# Editing a minibinder against a bacterial mRNA interferase

The target is a bacterial mRNA interferase, an enzyme that cleaves messenger RNA. Its site combines strands and loops, with a mix of nonpolar, polar and positively charged side chains.

Target sequence: MHRGEIYLVDLRNPVGSEQSGVRPAVIVQNEVGNAHSPTTIICPLTSQVKNMGATHVTLSPDDCGILKESTVLCEQVRVIDKSRIRNKVGEIRNKEKIEAINQKLLISIGII

Starting minibinder, 92 residues: DELPERLKREAVRIVRDPTLDIDEKIERLIERLVEYSDDPEAAGDFMKYALLEMWDDDPEAERFFERLERRMRELIRRNPDLAFLRRFFFID

Predicted starting complex, target first:
């Protein structure tokens, strides 16, 4: 698995407003961690955008292979155990979208 | 047209068919998966496109996935050659 790849993940049993359910999520962990850690770091995708936030990145089907318009929720970044991960379902090939995710992660954790 | 594009169209057509209820959609998806049982790449691509099309942030889509997951547990138990499809589901 590599940064920018999109997998089905099990986020069931959330608390409160945590993004939940079985859904696509983009891998944002570094490559050493992805190769060697029992965990990775993800941002979940949503198919609904009720309130477009400063930490969201939109993806078209052409950007990633997901069959509908979707949004990466960078403020909902989290660690997960790799046992929550199932099949690869897409990959972000658009470099500008990867850079946007990078920036939104920095915003989400208060760096910029 | 290329096979991945045909598999996508077949999966989308079944998932979006307004004349089928959830259980009927699942039956049609399984019929197609069995037809591709000797071509794991095709079966896997078909399943991927079906899951991507059925995914949505609403309760009906969640129920669809959960019912498909239960039915897939049965299918794989009866058809070990389809065990590679476990990579799409949280079953064991």
């Amino acid at each position: 698995m590599h940064r920018g790849e999109i997998y089905l993940v099990d986020l069931r049993n959330p608390v409160g407003s945590e993004q939940s359910g079985v859904r696509p999520a983009v891998i944002v962990q570094n490559e050493v961690g992805n190769a060697h850690s029992p965990t990775t770091i993800i941002c979940p995708l949503t198919s609904q955008v009720k309130n477009m936030g400063a930490t969201h990145v939109t993806l078209s089907p052409d950007d990633c292979g997901i069959l509908k318009e979707s949004t990466v929720l960078c403020e909902q970044v989290r660690v997960i155990d790799k046992s929550r991960i199932r099949n690869k379902v897409g990959e972000i090939r658009n470099k500008e979208k990867i850079e946007a995710i990078n920036q939104k992660l920095l915003i989400s954790i208060g760096i910029i | 047209d290329e096979l991945p594009e045909r598999l996508k169209r077949e999966a989308v057509r079944i998932v979006r068919d307004p004349t089928l209820d959830i259980d009927e959609k699942i039956e049609r998806l399984i019929e197609r998966l069995v037809e591709y049982s000797d071509d794991p790449e095709a079966a896997g691509d078909f399943m991927k496109y079906a899951l991507l099309e059925m995914w949505d942030d609403d309760p009906e889509a969640e129920r669809f996935f959960e019912r498909l997951e239960r039915r897939m547990r049965e299918l794989i138990r009866r058809n070990p050659d389809l065990a590679f499809l476990r990579r799409f589901f949280f079953i064991d």

The site includes target V22, R23, T46 and V89 on strands, and R12, S47, Q48, I66, L67, K68, R86 and N87 in loops. All structures and binding effects here are computed, not measured. Each design edits the parent sequence, meaning the best binder so far.

## 1. Position 57, methionine

Does changing D to M at position 57 hurt binding?

Result: Yes, predicted binding falls sharply. In the parent sequence, this loop aspartate forms a salt bridge with target R23 and hydrogen bonds with T46, S47 and Q48. Methionine has neither the charge nor the side-chain oxygens, and finds no lasting contact. Binder W55 also loses hold of target K68 and S70.

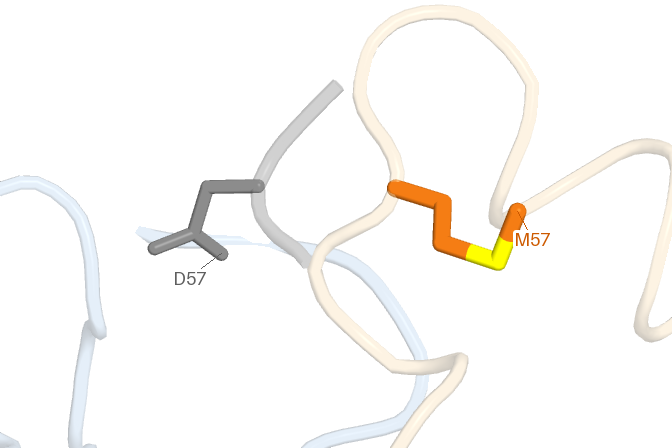
D to M at position 57, with the old binder overlaid on the new pose, the old side chain gray and the new orange; target residues, blue in close-ups, are too distant to appear. Each close-up shows one of several predicted models, with close polar atoms joined by dashes; the description keeps to bonds found in a majority of the models.

## 2. Position 88, proline

Is the design with F to P at position 88 a better binder than the parent sequence?

Result: No, it is predicted to be much poorer. F88, in binder helix 5, rests against target N87, whereas proline only grazes R86 and N87. Neighbouring binder R87 loses its backbone hydrogen bond with target N87, suggesting that proline's rigid ring distorts this stretch.

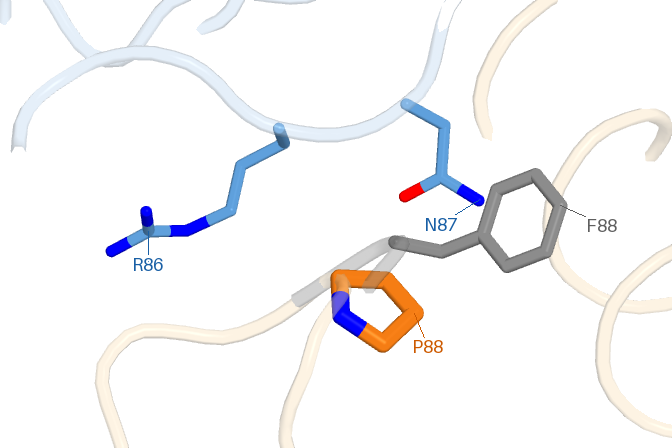
F to P at position 88, with target R86 and N87.

## 3. Position 88, tryptophan

What about F to W at position 88: is it worth it?

Result: Probably, yes. A gain in binding is predicted, and this design becomes the parent sequence. Tryptophan lies against target N87 as phenylalanine does, while binder R87 loses a hydrogen bond to that residue. The larger ring may cover the surface better, though the contacts do not establish this.

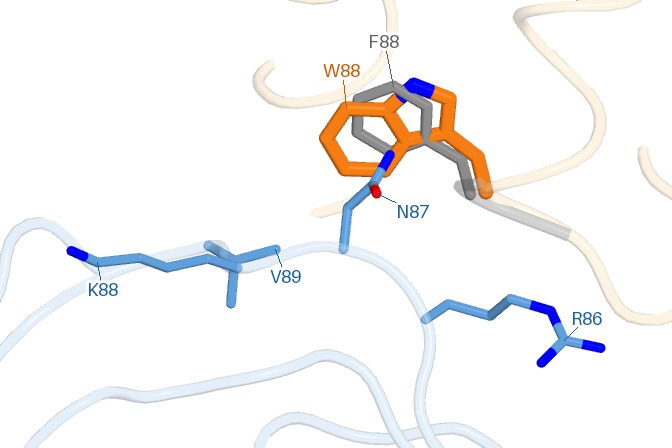
F to W at position 88, with target R86, N87, K88 and V89.

## 4. Position 52, threonine

Does L to T at position 52 improve affinity for the target?

Result: No, predicted affinity drops steeply. From binder helix 3, leucine reaches a nonpolar patch of target I66, L67 and V89. The shorter, more polar threonine reaches only V89, probably leaving the patch poorly covered. Binder D57 also loses its hydrogen bonds with target S47.

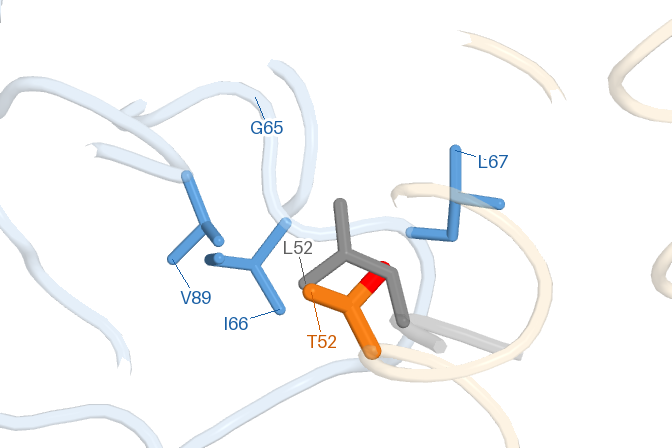
L to T at position 52, with target G65, I66, L67 and V89.

## 5. Position 55, valine

Does W to V at position 55 hurt binding?

Result: Yes, it severely hurts modelled binding. This loop tryptophan spreads across target R23, P24, L45, T46, S47, K68 and S70, with a backbone hydrogen bond to K68. Valine touches just V22 and R23, and appears too small to replace the ring. Nearby binder E53 and D57 lose contacts too.

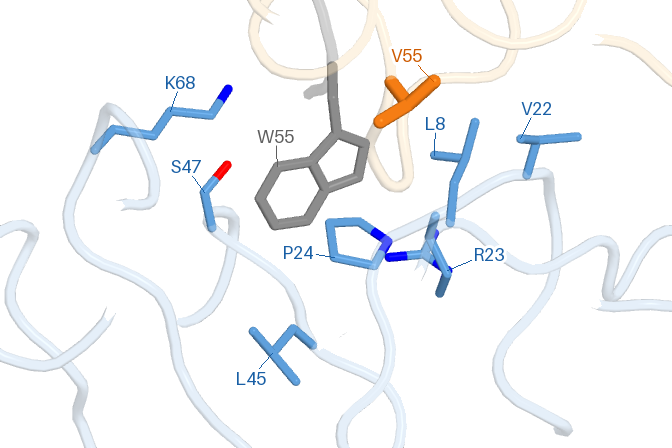
W to V at position 55, with target residues including V22, R23, P24, L45 and K68.

## 6. Position 65, leucine

Does F to L at position 65 make a better binder than the parent sequence?

Result: No, a far poorer one is predicted. Both side chains reach target V22 from binder helix 4, so that contact does not explain the loss. Elsewhere, contacts form with target L8 and Q19, while binder W55 leaves target S70 and binder D57 loses a hydrogen bond to target S47. The smaller residue may change how the binder sits.

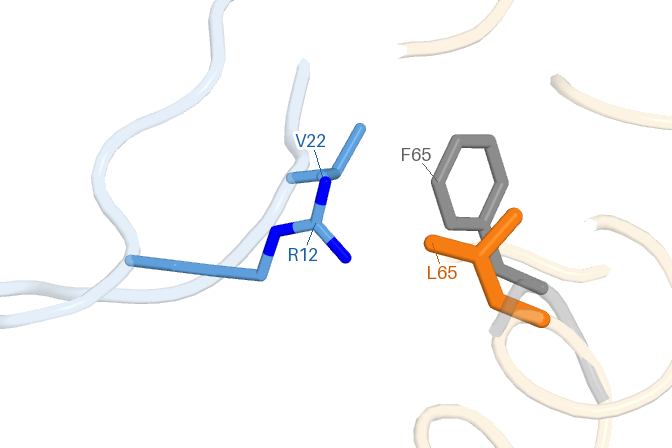
F to L at position 65, with target R12 and V22.

## 7. Position 89, glutamate

Is F to E at position 89 worth making?

Result: Probably not; binding is predicted to fall a long way. F89, in binder helix 5, makes a backbone hydrogen bond to target R86. With glutamate, the binder cannot be placed reliably, so its contacts are unknown. The nonpolar ring may help organize this end of the binder.

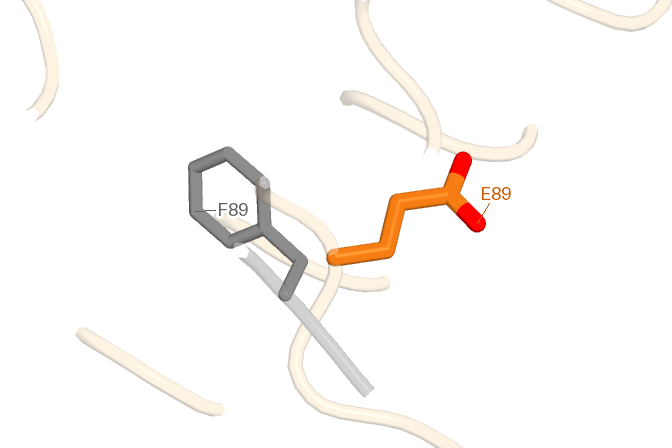
F to E at position 89, with no target residue near enough to show.

## 8. Position 89, tyrosine

Would F to Y at position 89 improve affinity?

Result: No, computed affinity drops greatly. Tyrosine adds only a hydroxyl, yet the backbone hydrogen bond to target R86 gives way to a glancing touch. Binder Y49 and L52 also lose target L67. Together with the glutamate design, this suggests that the position tolerates polar groups poorly.

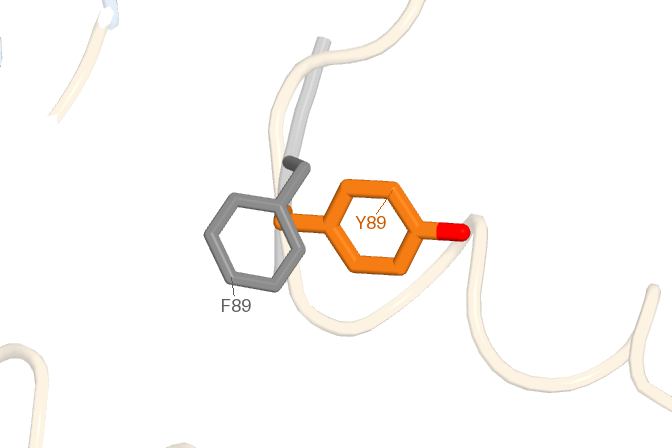
F to Y at position 89, with no target residue close enough to draw.

## 9. Position 88, isoleucine

Does W to I at position 88 harm binding?

Result: Yes, a large loss is predicted. Tryptophan leans on target N87, but the isoleucine design has no dependable bound arrangement to compare. A compact, branched side chain may be a poor substitute for a broad, flat ring.

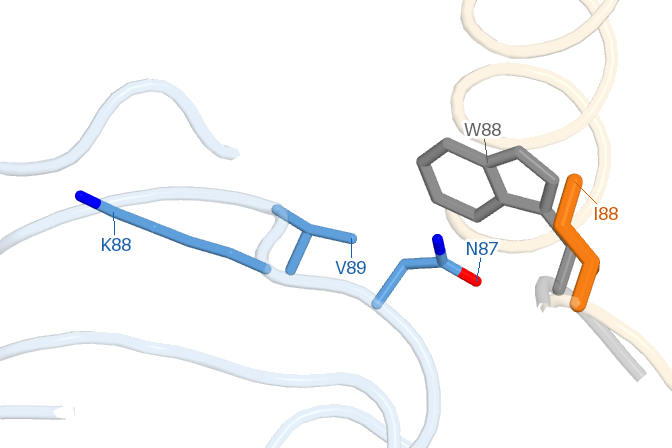
W to I at position 88, with target N87, K88 and V89.

## 10. Position 57, leucine

Is the design with D to L at position 57 a better binder than the parent sequence?

Result: No, it is expected to bind far more weakly. Leucine makes no stable contact, giving up the salt bridge to target R23 and the hydrogen bonds to T46, S47 and Q48. Binder E53 and D56 gain salt bridges with target K68, but these apparently cannot replace the aspartate's network.

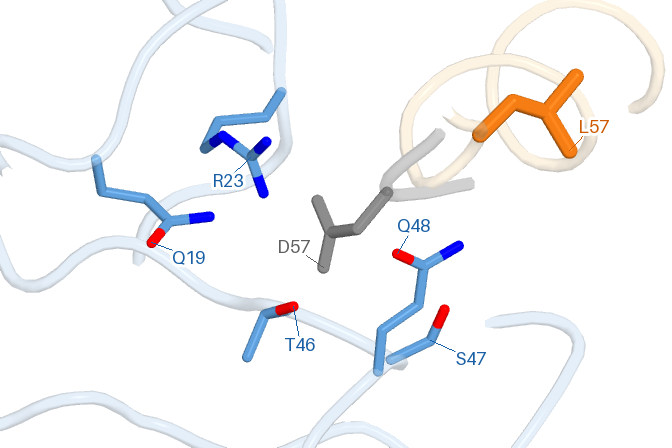
D to L at position 57, with target Q19, R23, T46, S47 and Q48.

## 11. Position 90, glycine

What about F to G at position 90: is it worthwhile?

Result: Probably, yes. Stronger binding is predicted, and G90 joins W88 in the parent sequence. The loop phenylalanine touches target V9, D10, V22, R84 and R86, while glycine merely brushes R86.

However, target R86 changes partners. It loses its hydrogen bond with binder F89, gains a salt bridge with binder E69, and bonds through its backbone to binder R87. Removing the ring may allow this arrangement, which seems to outweigh both the lost packing and a new approach to the like-charged binder R73.

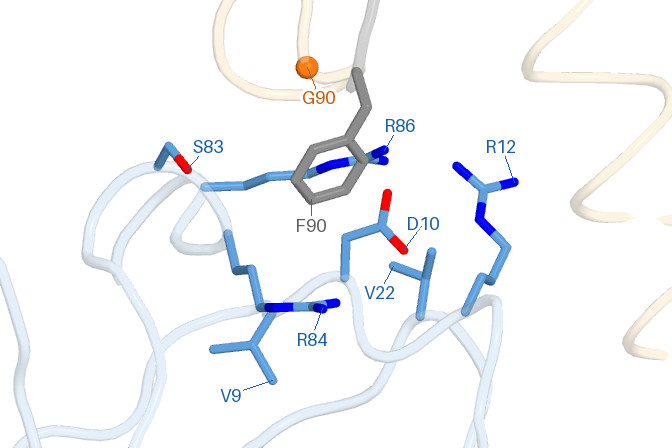
F to G at position 90, with target residues including V9, D10, V22, R84 and R86.

## 12. Position 56, proline

Does D to P at position 56 raise affinity for the target?

Result: No, predicted affinity falls heavily. In the parent sequence, this loop aspartate hydrogen bonds to target S47 and Q48 and pairs with the charge of K68. Proline instead sits against G21, V22 and R23. Binder W55 and D57 both lose backbone hydrogen bonds, suggesting that the loop is displaced.

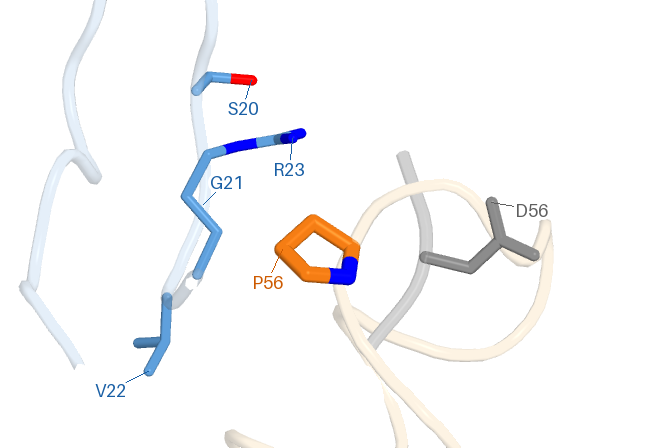
D to P at position 56, with the old binder overlaid on the new pose beside target S20, G21, V22 and R23.

## 13. Position 53, methionine

Does E to M at position 53 hurt binding?

Result: No, predicted binding is essentially unchanged, and the parent sequence keeps E53. Either residue in binder helix 3 makes a backbone hydrogen bond to target K68, which may explain why the side chain can vary. Methionine adds contact with target L67, without evident benefit.

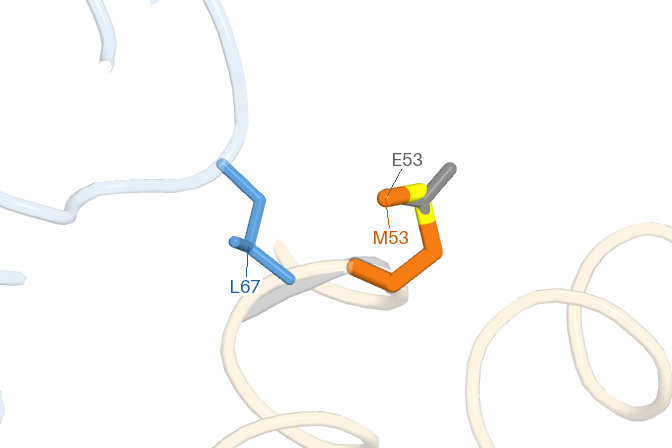
E to M at position 53, with target L67.

## 14. Position 11, glycine

Does A to G at position 11 give a better binder than the parent sequence?

Result: No, the prediction is a much poorer binder. Neither residue holds a contact with the target, so the effect is probably indirect. Glycine tends to destabilize helices and may loosen binder helix 1. Consistent with that, binder K8 loses target L67, and binder L52 loses both I66 and L67.

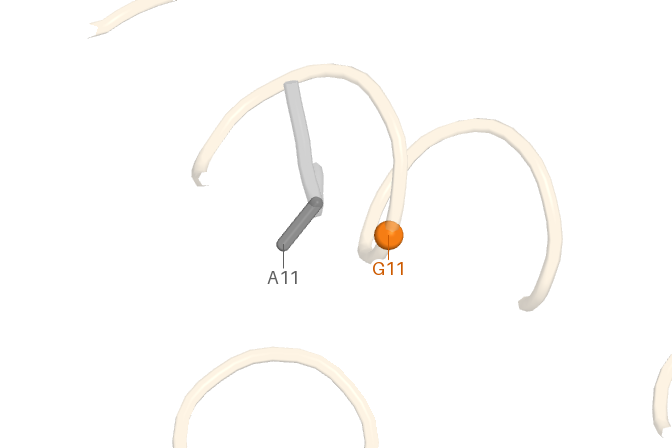
A to G at position 11, with no target residue within drawing range.

## 15. Position 88, phenylalanine

Is W to F at position 88 worth it, now that G90 is present?

Result: Probably not; binding is predicted to fall sharply. In this parent sequence, tryptophan lies against target N87 and V89, with backbone hydrogen bonds to R86 and N87. Phenylalanine keeps only the N87 packing and the R86 bond. This supports the idea that the larger ring's reach matters.

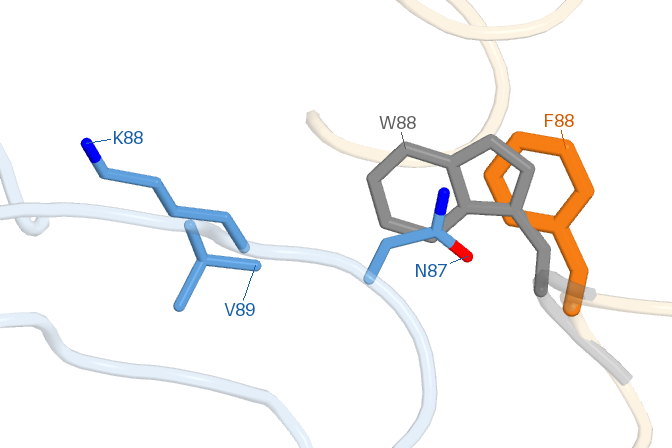
W to F at position 88, with target N87, K88 and V89.

## 16. Position 89, glutamate beside G90

Does F to E at position 89 improve affinity in the present parent sequence?

Result: No, modelled affinity again drops steeply. F89 now only skims target R86, yet replacing it still leaves the binder without a trustworthy placement. Direct contacts do not explain this; a role in the binder's own packing is plausible.

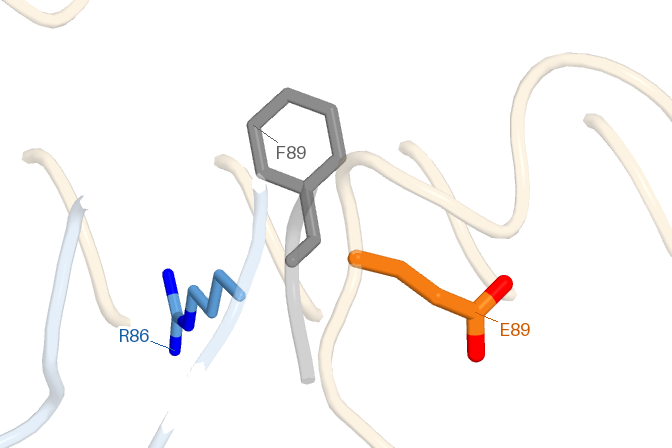
F to E at position 89, with target R86.

## 17. Position 57, asparagine

Does D to N at position 57 hurt binding?

Result: Yes, predicted binding weakens, though the drop is smaller than those with methionine or leucine. Asparagine resembles aspartate in shape but is neutral. It loses the salt bridge to target R23 and the surrounding hydrogen bonds, keeping only a faint contact with Q48. The negative charge probably holds that network together.

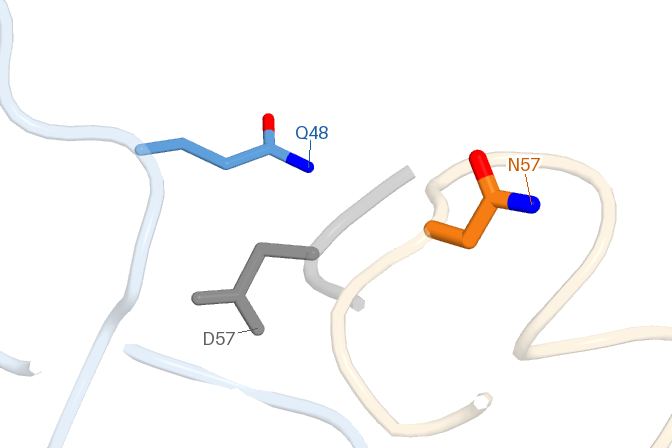
D to N at position 57, with the old binder overlaid on the new pose beside target Q48.

## Which design is best overall?

The best design carries F to W at position 88 and F to G at position 90. It is predicted to bind far better than the starting binder, and its interface is modelled with confidence.

Final sequence: DELPERLKREAVRIVRDPTLDIDEKIERLIERLVEYSDDPEAAGDFMKYALLEMWDDDPEAERFFERLERRMRELIRRNPDLAFLRRWFGID

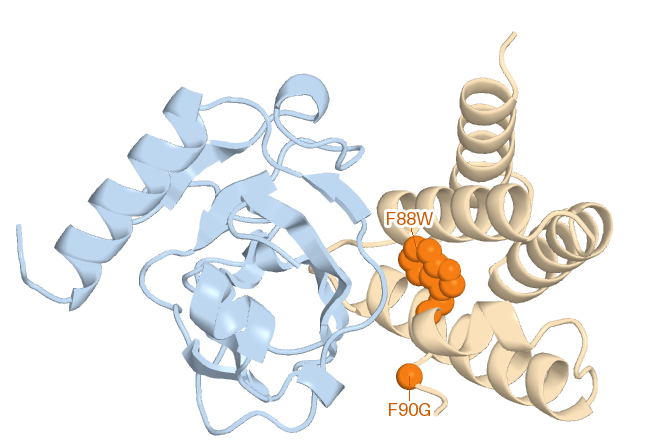
The whole final complex, with the target pale blue, the binder pale orange and side chains that differ from the start as orange spheres.

## What does this target want from a binder?

The predictions favor a binder loop with a large aromatic residue at 55 and aspartates at 56 and 57. W55 covers a broad surface, while the acids pair with target K68 and R23 and hydrogen bond around S47 and Q48. Nearby, nonpolar binder L52 spans target I66, L67 and V89.

Toward the binder's C terminus, they favor tryptophan at 88, against target N87 and V89, and glycine over phenylalanine at 90, which may let target R86 pair with binder E69. They also favor keeping binder A11, F65 and F89, whose importance exceeds what their direct contacts suggest. Position 53 accepts either glutamate or methionine.

The predictions argue against neutralizing binder position 57, shrinking 52, 55, 65 or 88, adding polarity at 89, and placing proline at 56 or 88 or glycine at 11.